The target was an HTH hxlR-type domain-containing protein, from a family of helix-turn-helix DNA-binding proteins.

Target sequence: MDKSICPRFEKAMGLMSQRWTGLIIYQLLTGPQRFCSIESAIGVSGRVLSERLKDLENEGIVKREVFPETPVRIEYSLTKKGISLEPLMREMERWSQDWLEA

Starting nanobody (VHH) sequence: QVQLVESGGALVQPGGSLRLSCAASGFTSDTYEMRWYRQAPGKEREWVATIGLIFGSTAYEDSVKGRFTISRDDARNTVYLQMNSLKPEDTAVYYCAKQTEDYETGIGRASWGQGTQVTVSS

Co-folded model of the target and the binder:
């Protein structure tokens, strides 16, 4: 009882444990991207990507920017909250390169 | 409210260099990222470069990597885009964009400048 997990940390781990969530955040560290670019880069289905992006938007981690072009162009990027995860993503990357095999 | 002013666009020969400036009248503490975009006639606006103001990380679109460098001068509230080895396909209006945290929603807002014309032609 005196060693319970912090609810905020538990929520963070729940979000980050979804298979594609971390990879989407990592991919967007390289700049704003269209849906199909993210889909291609990480190899996720469009349906799953759409679901994860909606969840990330609702959490305030990703934003969707609409450009009034013909056809309409939509771009995804990290918010300030999303960018604040960069050190975490970089450390996970470093740890994986040190300890895991391809 | 926030005013962004791009400058430095010019006509240059292929292989030449230009430095674009984006001066902001007020970077507030909620500004977390500055970006450059460009738009050639008849084409979509495309992202070019990003500099993060929290960690200083930079990122570039593939076609400009190694030729363009984004940087900042916090004392002057100015972001620069150094463009080297310019090619005719770099011809475009270049726009600066400021990303701020929306106080009420926590979601980022973009503010745009008016643009500066870069023309690469002999």
């Amino acid at each position: 009882m005196d060693k319970s997990i912090c609810p905020r940390f538990e929520k963070a781990m729940g979000l980050m444990s979804q298979r594609w969530t971390g990879l989407i955040i990592y991919q967007l560290l390289t700049g704003p991207q269209r849906f199909c670019s993210i889909e291609s880069a990480i190899g996720v289905s469009g349906r799953v990507l759409s679901e994860r992006l909606k969840d990330l938007e609702n959490e305030g981690i990703v934003k969707r920017e609409v450009f009034p072009e013909t056809p309409v162009r939509i771009e995804y990027s990290l918010t300030k909250k999303g960018i604040s995860l960069e050190p975490l993503m970089r450390e996970m990357e470093r740890w994986s390169q040190d300890w895991l095999e391809a | 409210q926030v005013q962004l002013v791009e400058s430095g666009g010019a006509l240059v020969q292929p292989g030449g260099s230009l430095r674009l400036s984006c001066a902001a009248s007020g970077f507030t503490s909620d500004t977390y990222e500055m970006r450059w975009y460009r738009q050639a006639p008849g084409k979509e606006r495309e992202w070019v470069a990003t500099i993060g103001l929290i960690f200083g990380s930079t990122a570039y679109e593939d076609s400009v990597k190694g030729r363009f460098t984004i940087s900042r001068d916090d004392a002057r509230n100015t972001v620069y885009l150094q463009m080297n080895s310019l090619k005719p396909e770099d011809t475009a209006v270049y726009y600066c964009a400021k990303q701020t945290e929306d106080y009420e929603t926590g979601i980022g807002r973009a503010s745009w400048g008016q643009g500066t014309q870069v023309t690469v032609s002999s």

Numbering runs sequentially along each chain and follows no antibody scheme. The site on the target spanned a helix from K80 to P87, strands bearing K63, E65, F67 and S77, and a stretch around P32. All structures and binding effects described here were predicted by computation, and none was measured. Each trial swapped nanobody residues in the working design, meaning the best so far, and was compared with it.

Trial 1 made R35F/E101D in the starting design. R35, in CDR1, had a salt bridge to target E65 and a hydrogen bond to S77, while E101, in CDR3, paired with target K80. The modelled interface deteriorated sharply, leaving no reliable pose. Phenylalanine cannot replace arginine's polar bonds, and the shorter aspartate may have reached the lysine poorly.

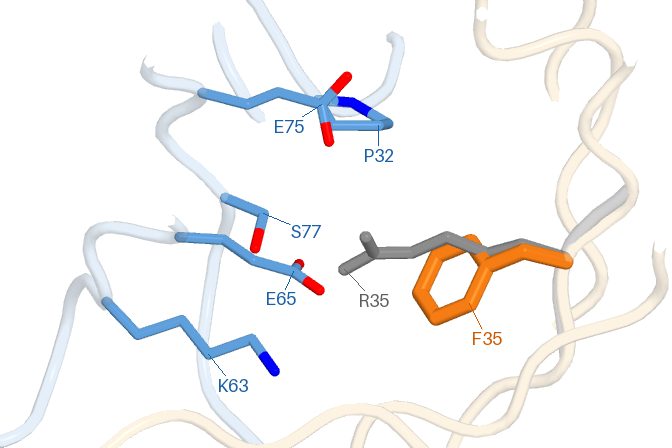
R35F is overlaid on the earlier pose near target E65 and S77, with the old side chain gray, the new one orange and target residues blue. These views use one predicted model apiece and draw its polar contacts as dashes; the text goes by what most predictions agree on, which may be fewer bonds.

Trial 2 tried F55Y/G108P. F55, in CDR2, lay against target I83, S84, E86 and P87, and G108, in CDR3, grazed target K63 and T79. The modelled interface deteriorated badly, and the nanobody could not be placed with confidence. Either the added hydroxyl or proline's rigid backbone could have been responsible.

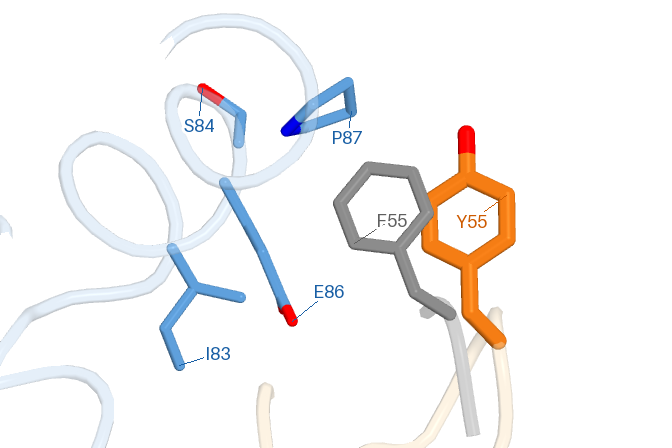
F55Y is overlaid on the earlier pose beside target I83, S84, E86 and P87.

In trial 3, F55H/Q99D changed the same helix contact along with CDR3's Q99, which hydrogen-bonded to target K63. A large deterioration followed, with no dependable pose. Histidine is more polar than phenylalanine, and the aspartate may have been repelled by target E65.

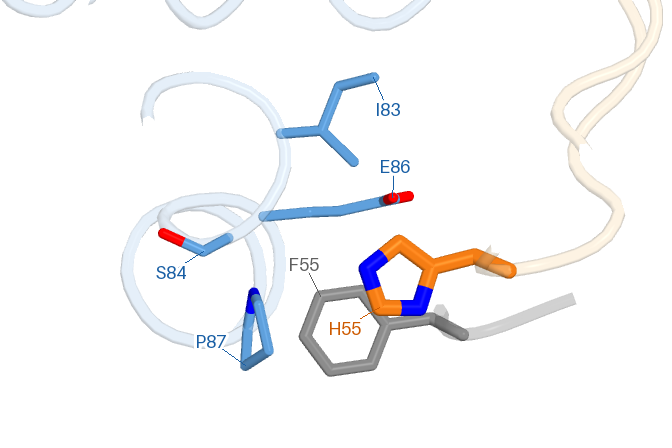
F55H is shown with target I83, S84, E86 and P87.

Trial 4 combined G52N/Q99F/Y103P. Of the old residues, only Q99 had a steady partner, target K63. The modelled interface improved, and this became the working design. N52, in CDR2, hydrogen-bonded to target E86, F99 rested against target K63 and E65, and P103, in CDR3, made no lasting contact. Binder I54 also gained packing against target I83. An aromatic ring can cover the hydrocarbon stems of charged side chains, which may have helped, but no single swap could be credited.

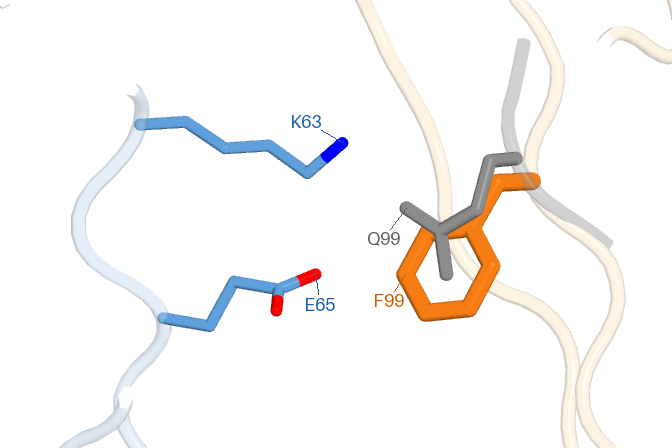
Q99F is shown with target K63 and E65.

Trial 5 introduced Y32D/F55Y/S57H. Y32, in CDR1, hydrogen-bonded to target K63 and leaned on K80 and I83. Binder F55 covered the helix, where S57 hydrogen-bonded to target E86. The modelled interface deteriorated severely, and no trustworthy pose emerged, perhaps because aromatic packing and hydrogen bonds were disturbed together.

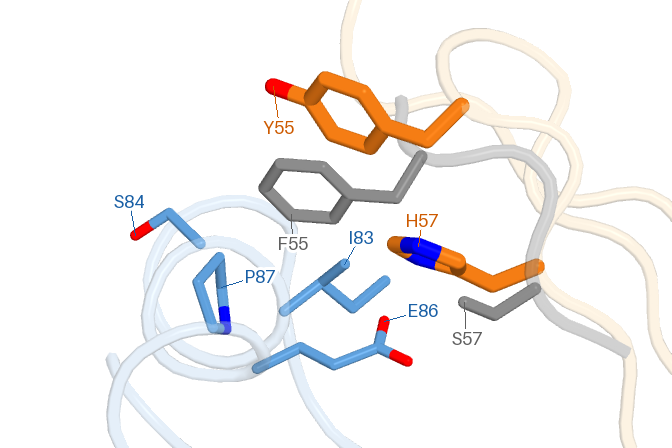
F55Y/S57H is overlaid on the earlier pose near target I83, S84, E86 and P87.

Trial 6, F99L/E101D, shortened the residue lying on target K63 and E65 and the one lying on target K80. The modelled interface deteriorated greatly, and the pose was uncertain. Reduced reach at both spots was a plausible cause, though their shares could not be separated.

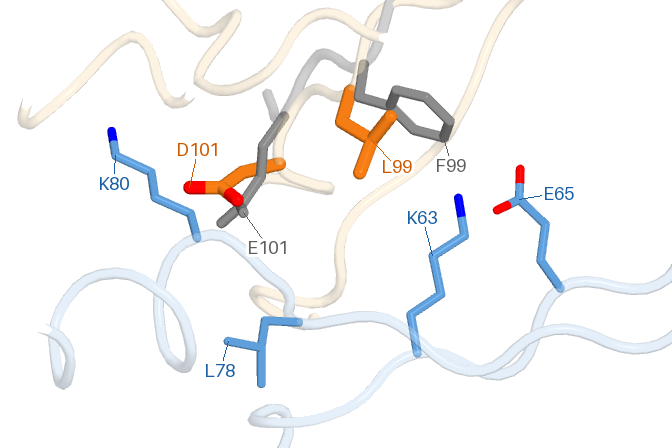
F99L/E101D is shown with target K63, E65, L78 and K80.

Y32G/A59M, in trial 7, replaced the tyrosine spanning target K63, K80 and I83 and a CDR2 alanine touching target T30. The deterioration was large, with no clear placement. Glycine removed the whole side chain, and methionine may have crowded a spot suited to alanine.

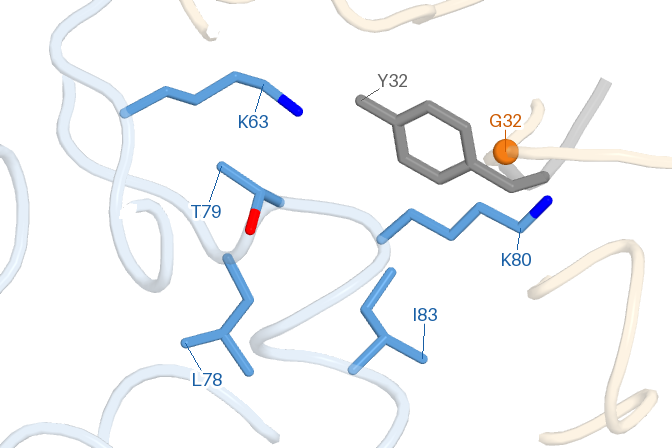
Y32G is overlaid on the earlier pose near target K63, K80 and I83.

Trial 8 paired F55Y/E101D, altering the ring on the target helix and the glutamate against target K80. The modelled interface deteriorated steeply and lacked a reliable pose. Both swaps look conservative, but an extra hydroxyl or a missing methylene may matter in a close fit.

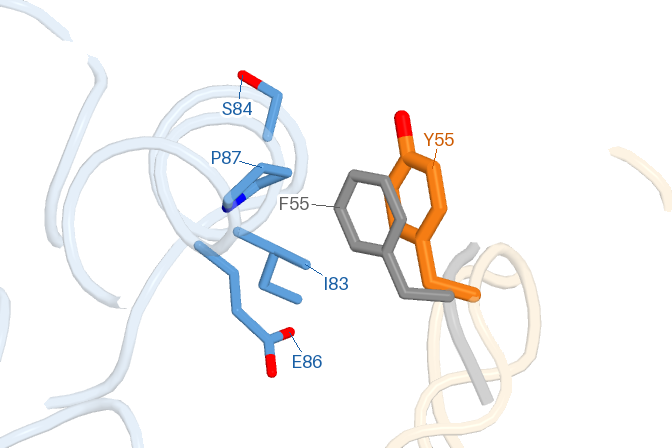
F55Y is superimposed on the earlier pose with target I83, S84, E86 and P87.

Trial 9 tested I54W/F99E. I54, in CDR2, sat against target K80 and I83, and F99 against target K63 and E65. The modelled interface deteriorated so far that no pose was credible. Tryptophan may have been too bulky, and glutamate, like the earlier aspartate at binder position 99, would have put negative charge near target E65.

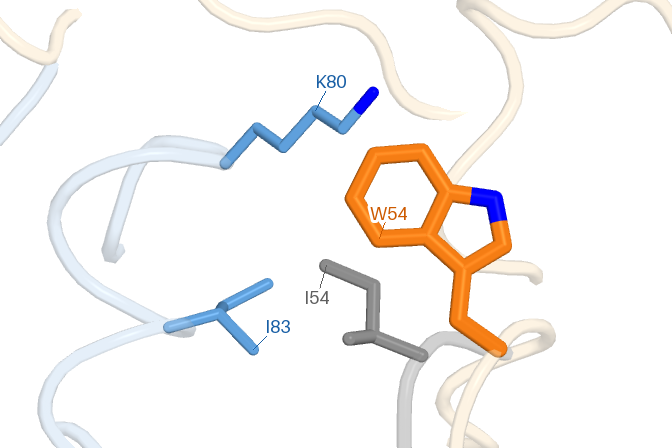
I54W is overlaid on the earlier pose beside target K80 and I83.

Trial 10 made Y32R/R35N/S57R. Y32 touched target K63, K80 and I83, R35 bonded to target E65 and S77, and S57 bonded to target E86. A severe deterioration left the placement unresolved. Asparagine could not keep the salt bridge, and arginine at binder position 32 probably faced repulsion from the target's lysines.

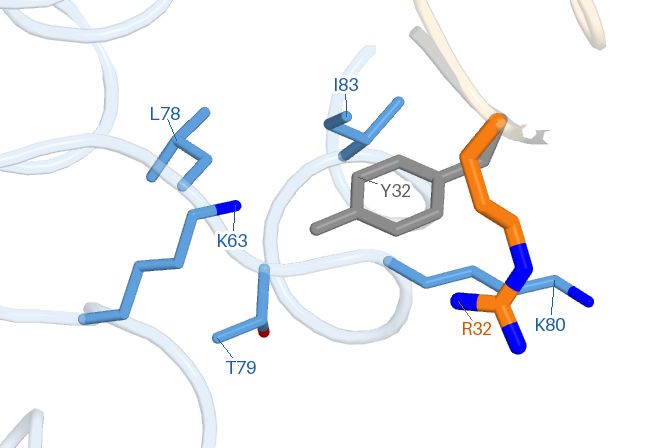
Y32R is overlaid on the earlier pose near target K63, K80 and I83.

In trial 11, F55Y/E101Y put tyrosines in place of the ring on the target helix and the glutamate on target K80. The modelled interface deteriorated, and the nanobody adopted a different pose. Y55 hydrogen-bonded to the backbone of target L28 and L78, also touching L29, G31 and I83. Binder Y101 hydrogen-bonded to target Q27 and lay on T30. These new contacts apparently did not make up for the original arrangement.

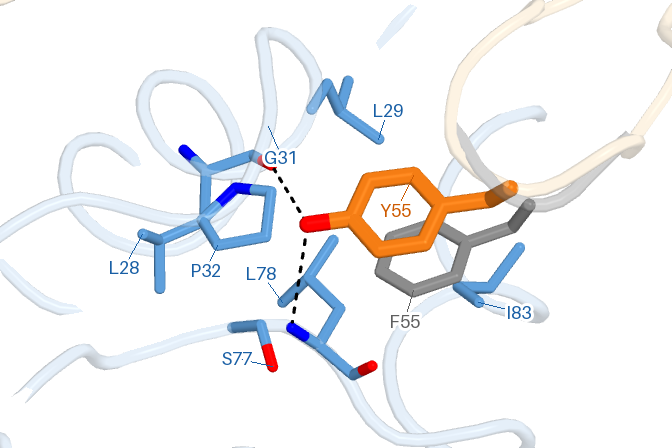
F55Y is shown near target L28, L29, G31, L78 and I83, with the old binder laid onto the new pose.

Trial 12, F55Y/R109S, changed the helix-facing ring and a CDR3 arginine with no regular target partner. The modelled interface deteriorated heavily, giving no dependable pose. R109 might have supported its own loop, but the contacts did not explain the size of the loss.

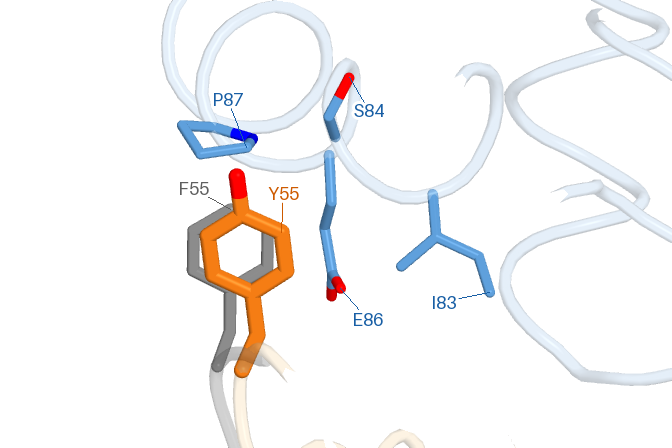
F55Y is shown with target I83, S84, E86 and P87.

Trial 13 tried F99L/T100D in CDR3, where F99 lay on target K63 and E65 and T100 had no stable contact. The modelled interface improved, and both swaps entered the working design. L99 only brushed those target residues, and D100 found no steady partner. Elsewhere, E101 gained a salt bridge to target K80, while binder I107 and the G108 backbone engaged target K63. That lysine lost its hydrogen bond to binder Y32 and its closeness to the like-charged binder R35. Since leucine had fared badly alongside E101D, its effect probably depended on how the surrounding loop settled.

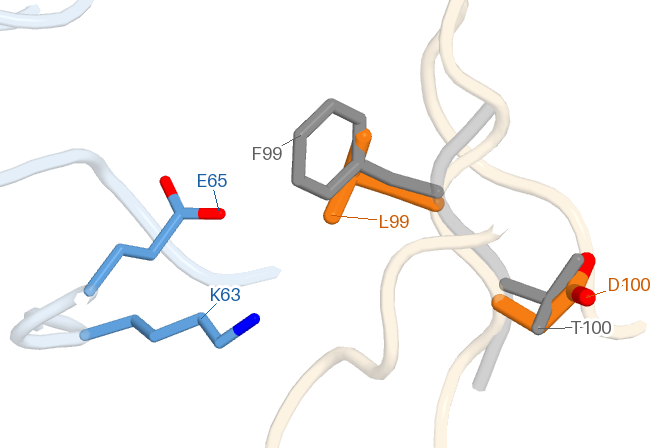
F99L/T100D is shown with target K63 and E65.

Trial 14 made L99F/A110T, at two CDR3 positions that lightly touched target K63 and E65. The modelled interface improved, giving a new working design. F99 packed against target K63, and T110 grazed target E65. Target K63 regained its bond to binder Y32 and formed a salt bridge with binder E33, though it again lay near binder R35. The contacts just gained by binder E101, I107 and G108 were lost. The ring may have helped position the lysine, but threonine's share was unknown.

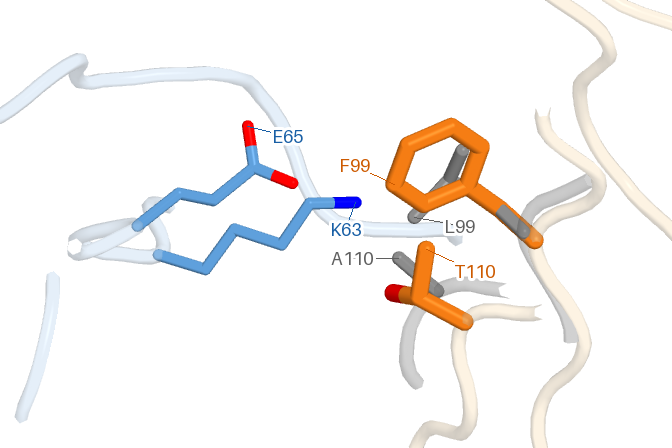
L99F/A110T is shown with target K63 and E65.

Trial 15 introduced R35N/T50Y. R35 bonded to target E65 and S77 and rested on P32, which binder T50, in CDR2, only skimmed. The modelled interface deteriorated drastically, with no convincing pose. Loss of the salt bridge was a likely cause, and the larger tyrosine may have added crowding.

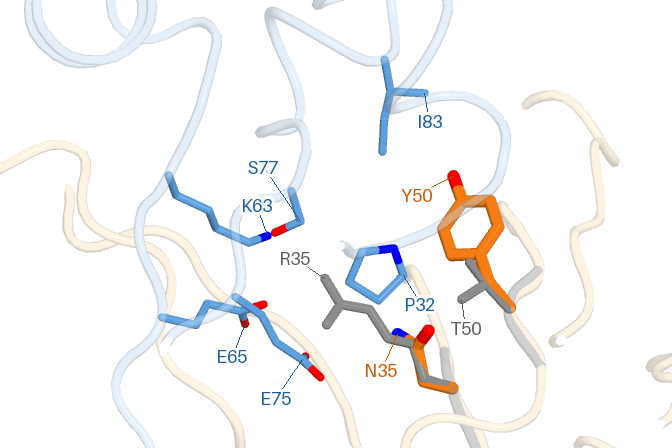
R35N/T50Y is overlaid on the earlier pose near target P32, E65 and S77.

Trial 16, F55Y/F99L, altered the rings on the target helix and on target K63. The modelled interface deteriorated. Y55 kept the same helix partners, but L99 scarcely reached the lysine. Binder E33 lost its salt bridge, Y32 its packing on target T79, and N52 its packing on target I83. Looser support around target K63 may have contributed, although the hydroxyl could not be excluded.

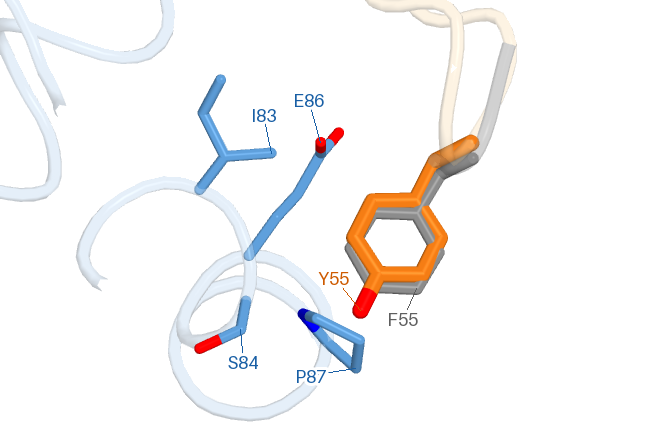
F55Y appears beside target I83, S84, E86 and P87.

In trial 17, I54Q/F55Q replaced the neighbours that together covered the target helix from K80 to P87. The modelled interface deteriorated sharply, and no reliable placement was found. Flexible, polar glutamines were probably poor substitutes for a hydrophobic patch over target I83.

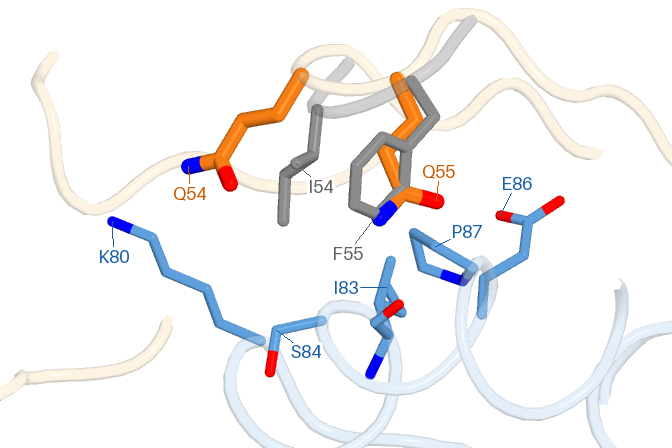
I54Q/F55Q is overlaid on the earlier pose near target K80, I83 and P87.

Trial 18 combined S29D/Y32E/F55N. S29, in CDR1, had no steady partner, Y32 touched target K63, T79, K80 and I83, and F55 lay on the target helix. The deterioration was severe and the pose uncertain, most likely because both aromatic surfaces were removed.

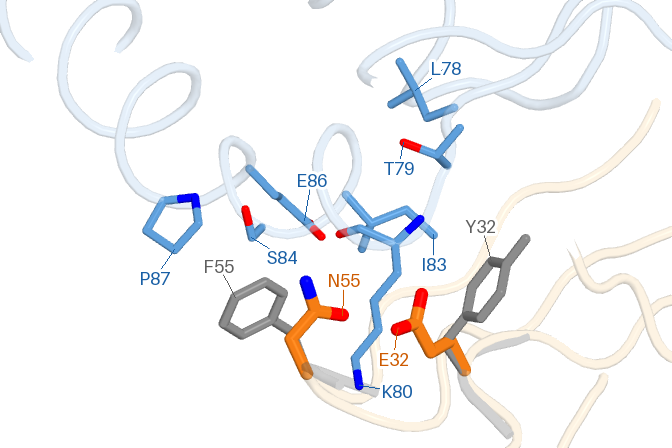
Y32E/F55N is overlaid on the earlier pose near target T79, K80, I83 and P87.

Trial 19 tested N52D/F55Y. N52 touched target I83 and hydrogen-bonded to E86, on the helix that binder F55 also covered. The modelled interface deteriorated greatly, without a credible pose. Aspartate lacks asparagine's hydrogen-bond donor and may have repelled target E86, adding to any cost of the tyrosine.

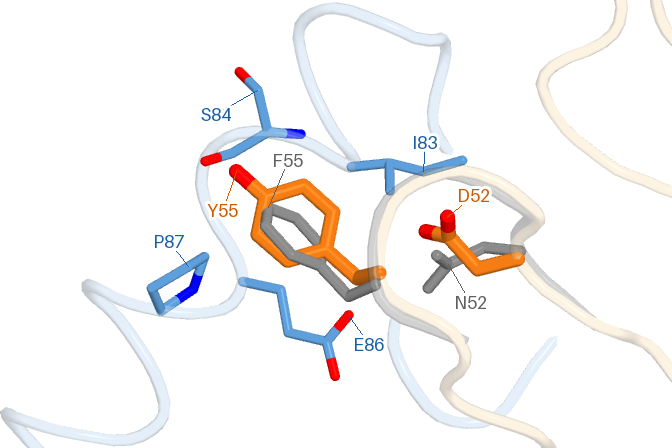
N52D/F55Y is overlaid on the earlier pose near target I83, S84, E86 and P87.

The best design overall came from trial 14 and carried G52N/Q99F/T100D/Y103P/A110T relative to the start. Its modelled interface was far better than the starting one, although predicted with only moderate confidence.

Final sequence: QVQLVESGGALVQPGGSLRLSCAASGFTSDTYEMRWYRQAPGKEREWVATINLIFGSTAYEDSVKGRFTISRDDARNTVYLQMNSLKPEDTAVYYCAKFDEDPETGIGRTSWGQGTQVTVSS

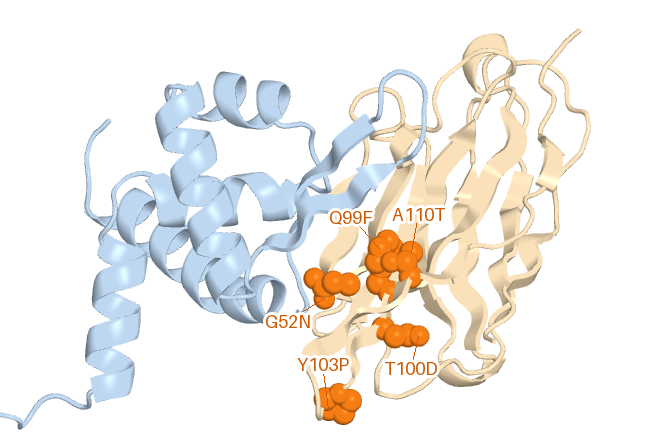
The whole final complex is shown with the target pale blue, the binder pale orange and side chains that differ from the start as orange spheres.

Against the target helix, the predictions favored hydrophobic I54 and F55 on the binder, with the neutral donors N52 and S57 facing target E86. Around target K63 they favored aromatic Y32 and F99, accompanied by acidic E33, although leucine was workable at binder position 99 in one setting. They also favored long charged side chains, with R35 reaching target E65 and S77 and E101 lying on target K80. The framework supplied further contacts that no swap tested: Y37 and W112 on target F67, W47 on target G31 and P32, and E44 paired with target R34 and R73.

The predictions disfavored variants that made binder F55 more polar, even by one hydroxyl, replaced Y32 or R35, shortened E101, or put an acid at binder position 52 or 99, near the target's glutamates. Because every trial combined swaps, these preferences were inferred from patterns across variants, and none was isolated.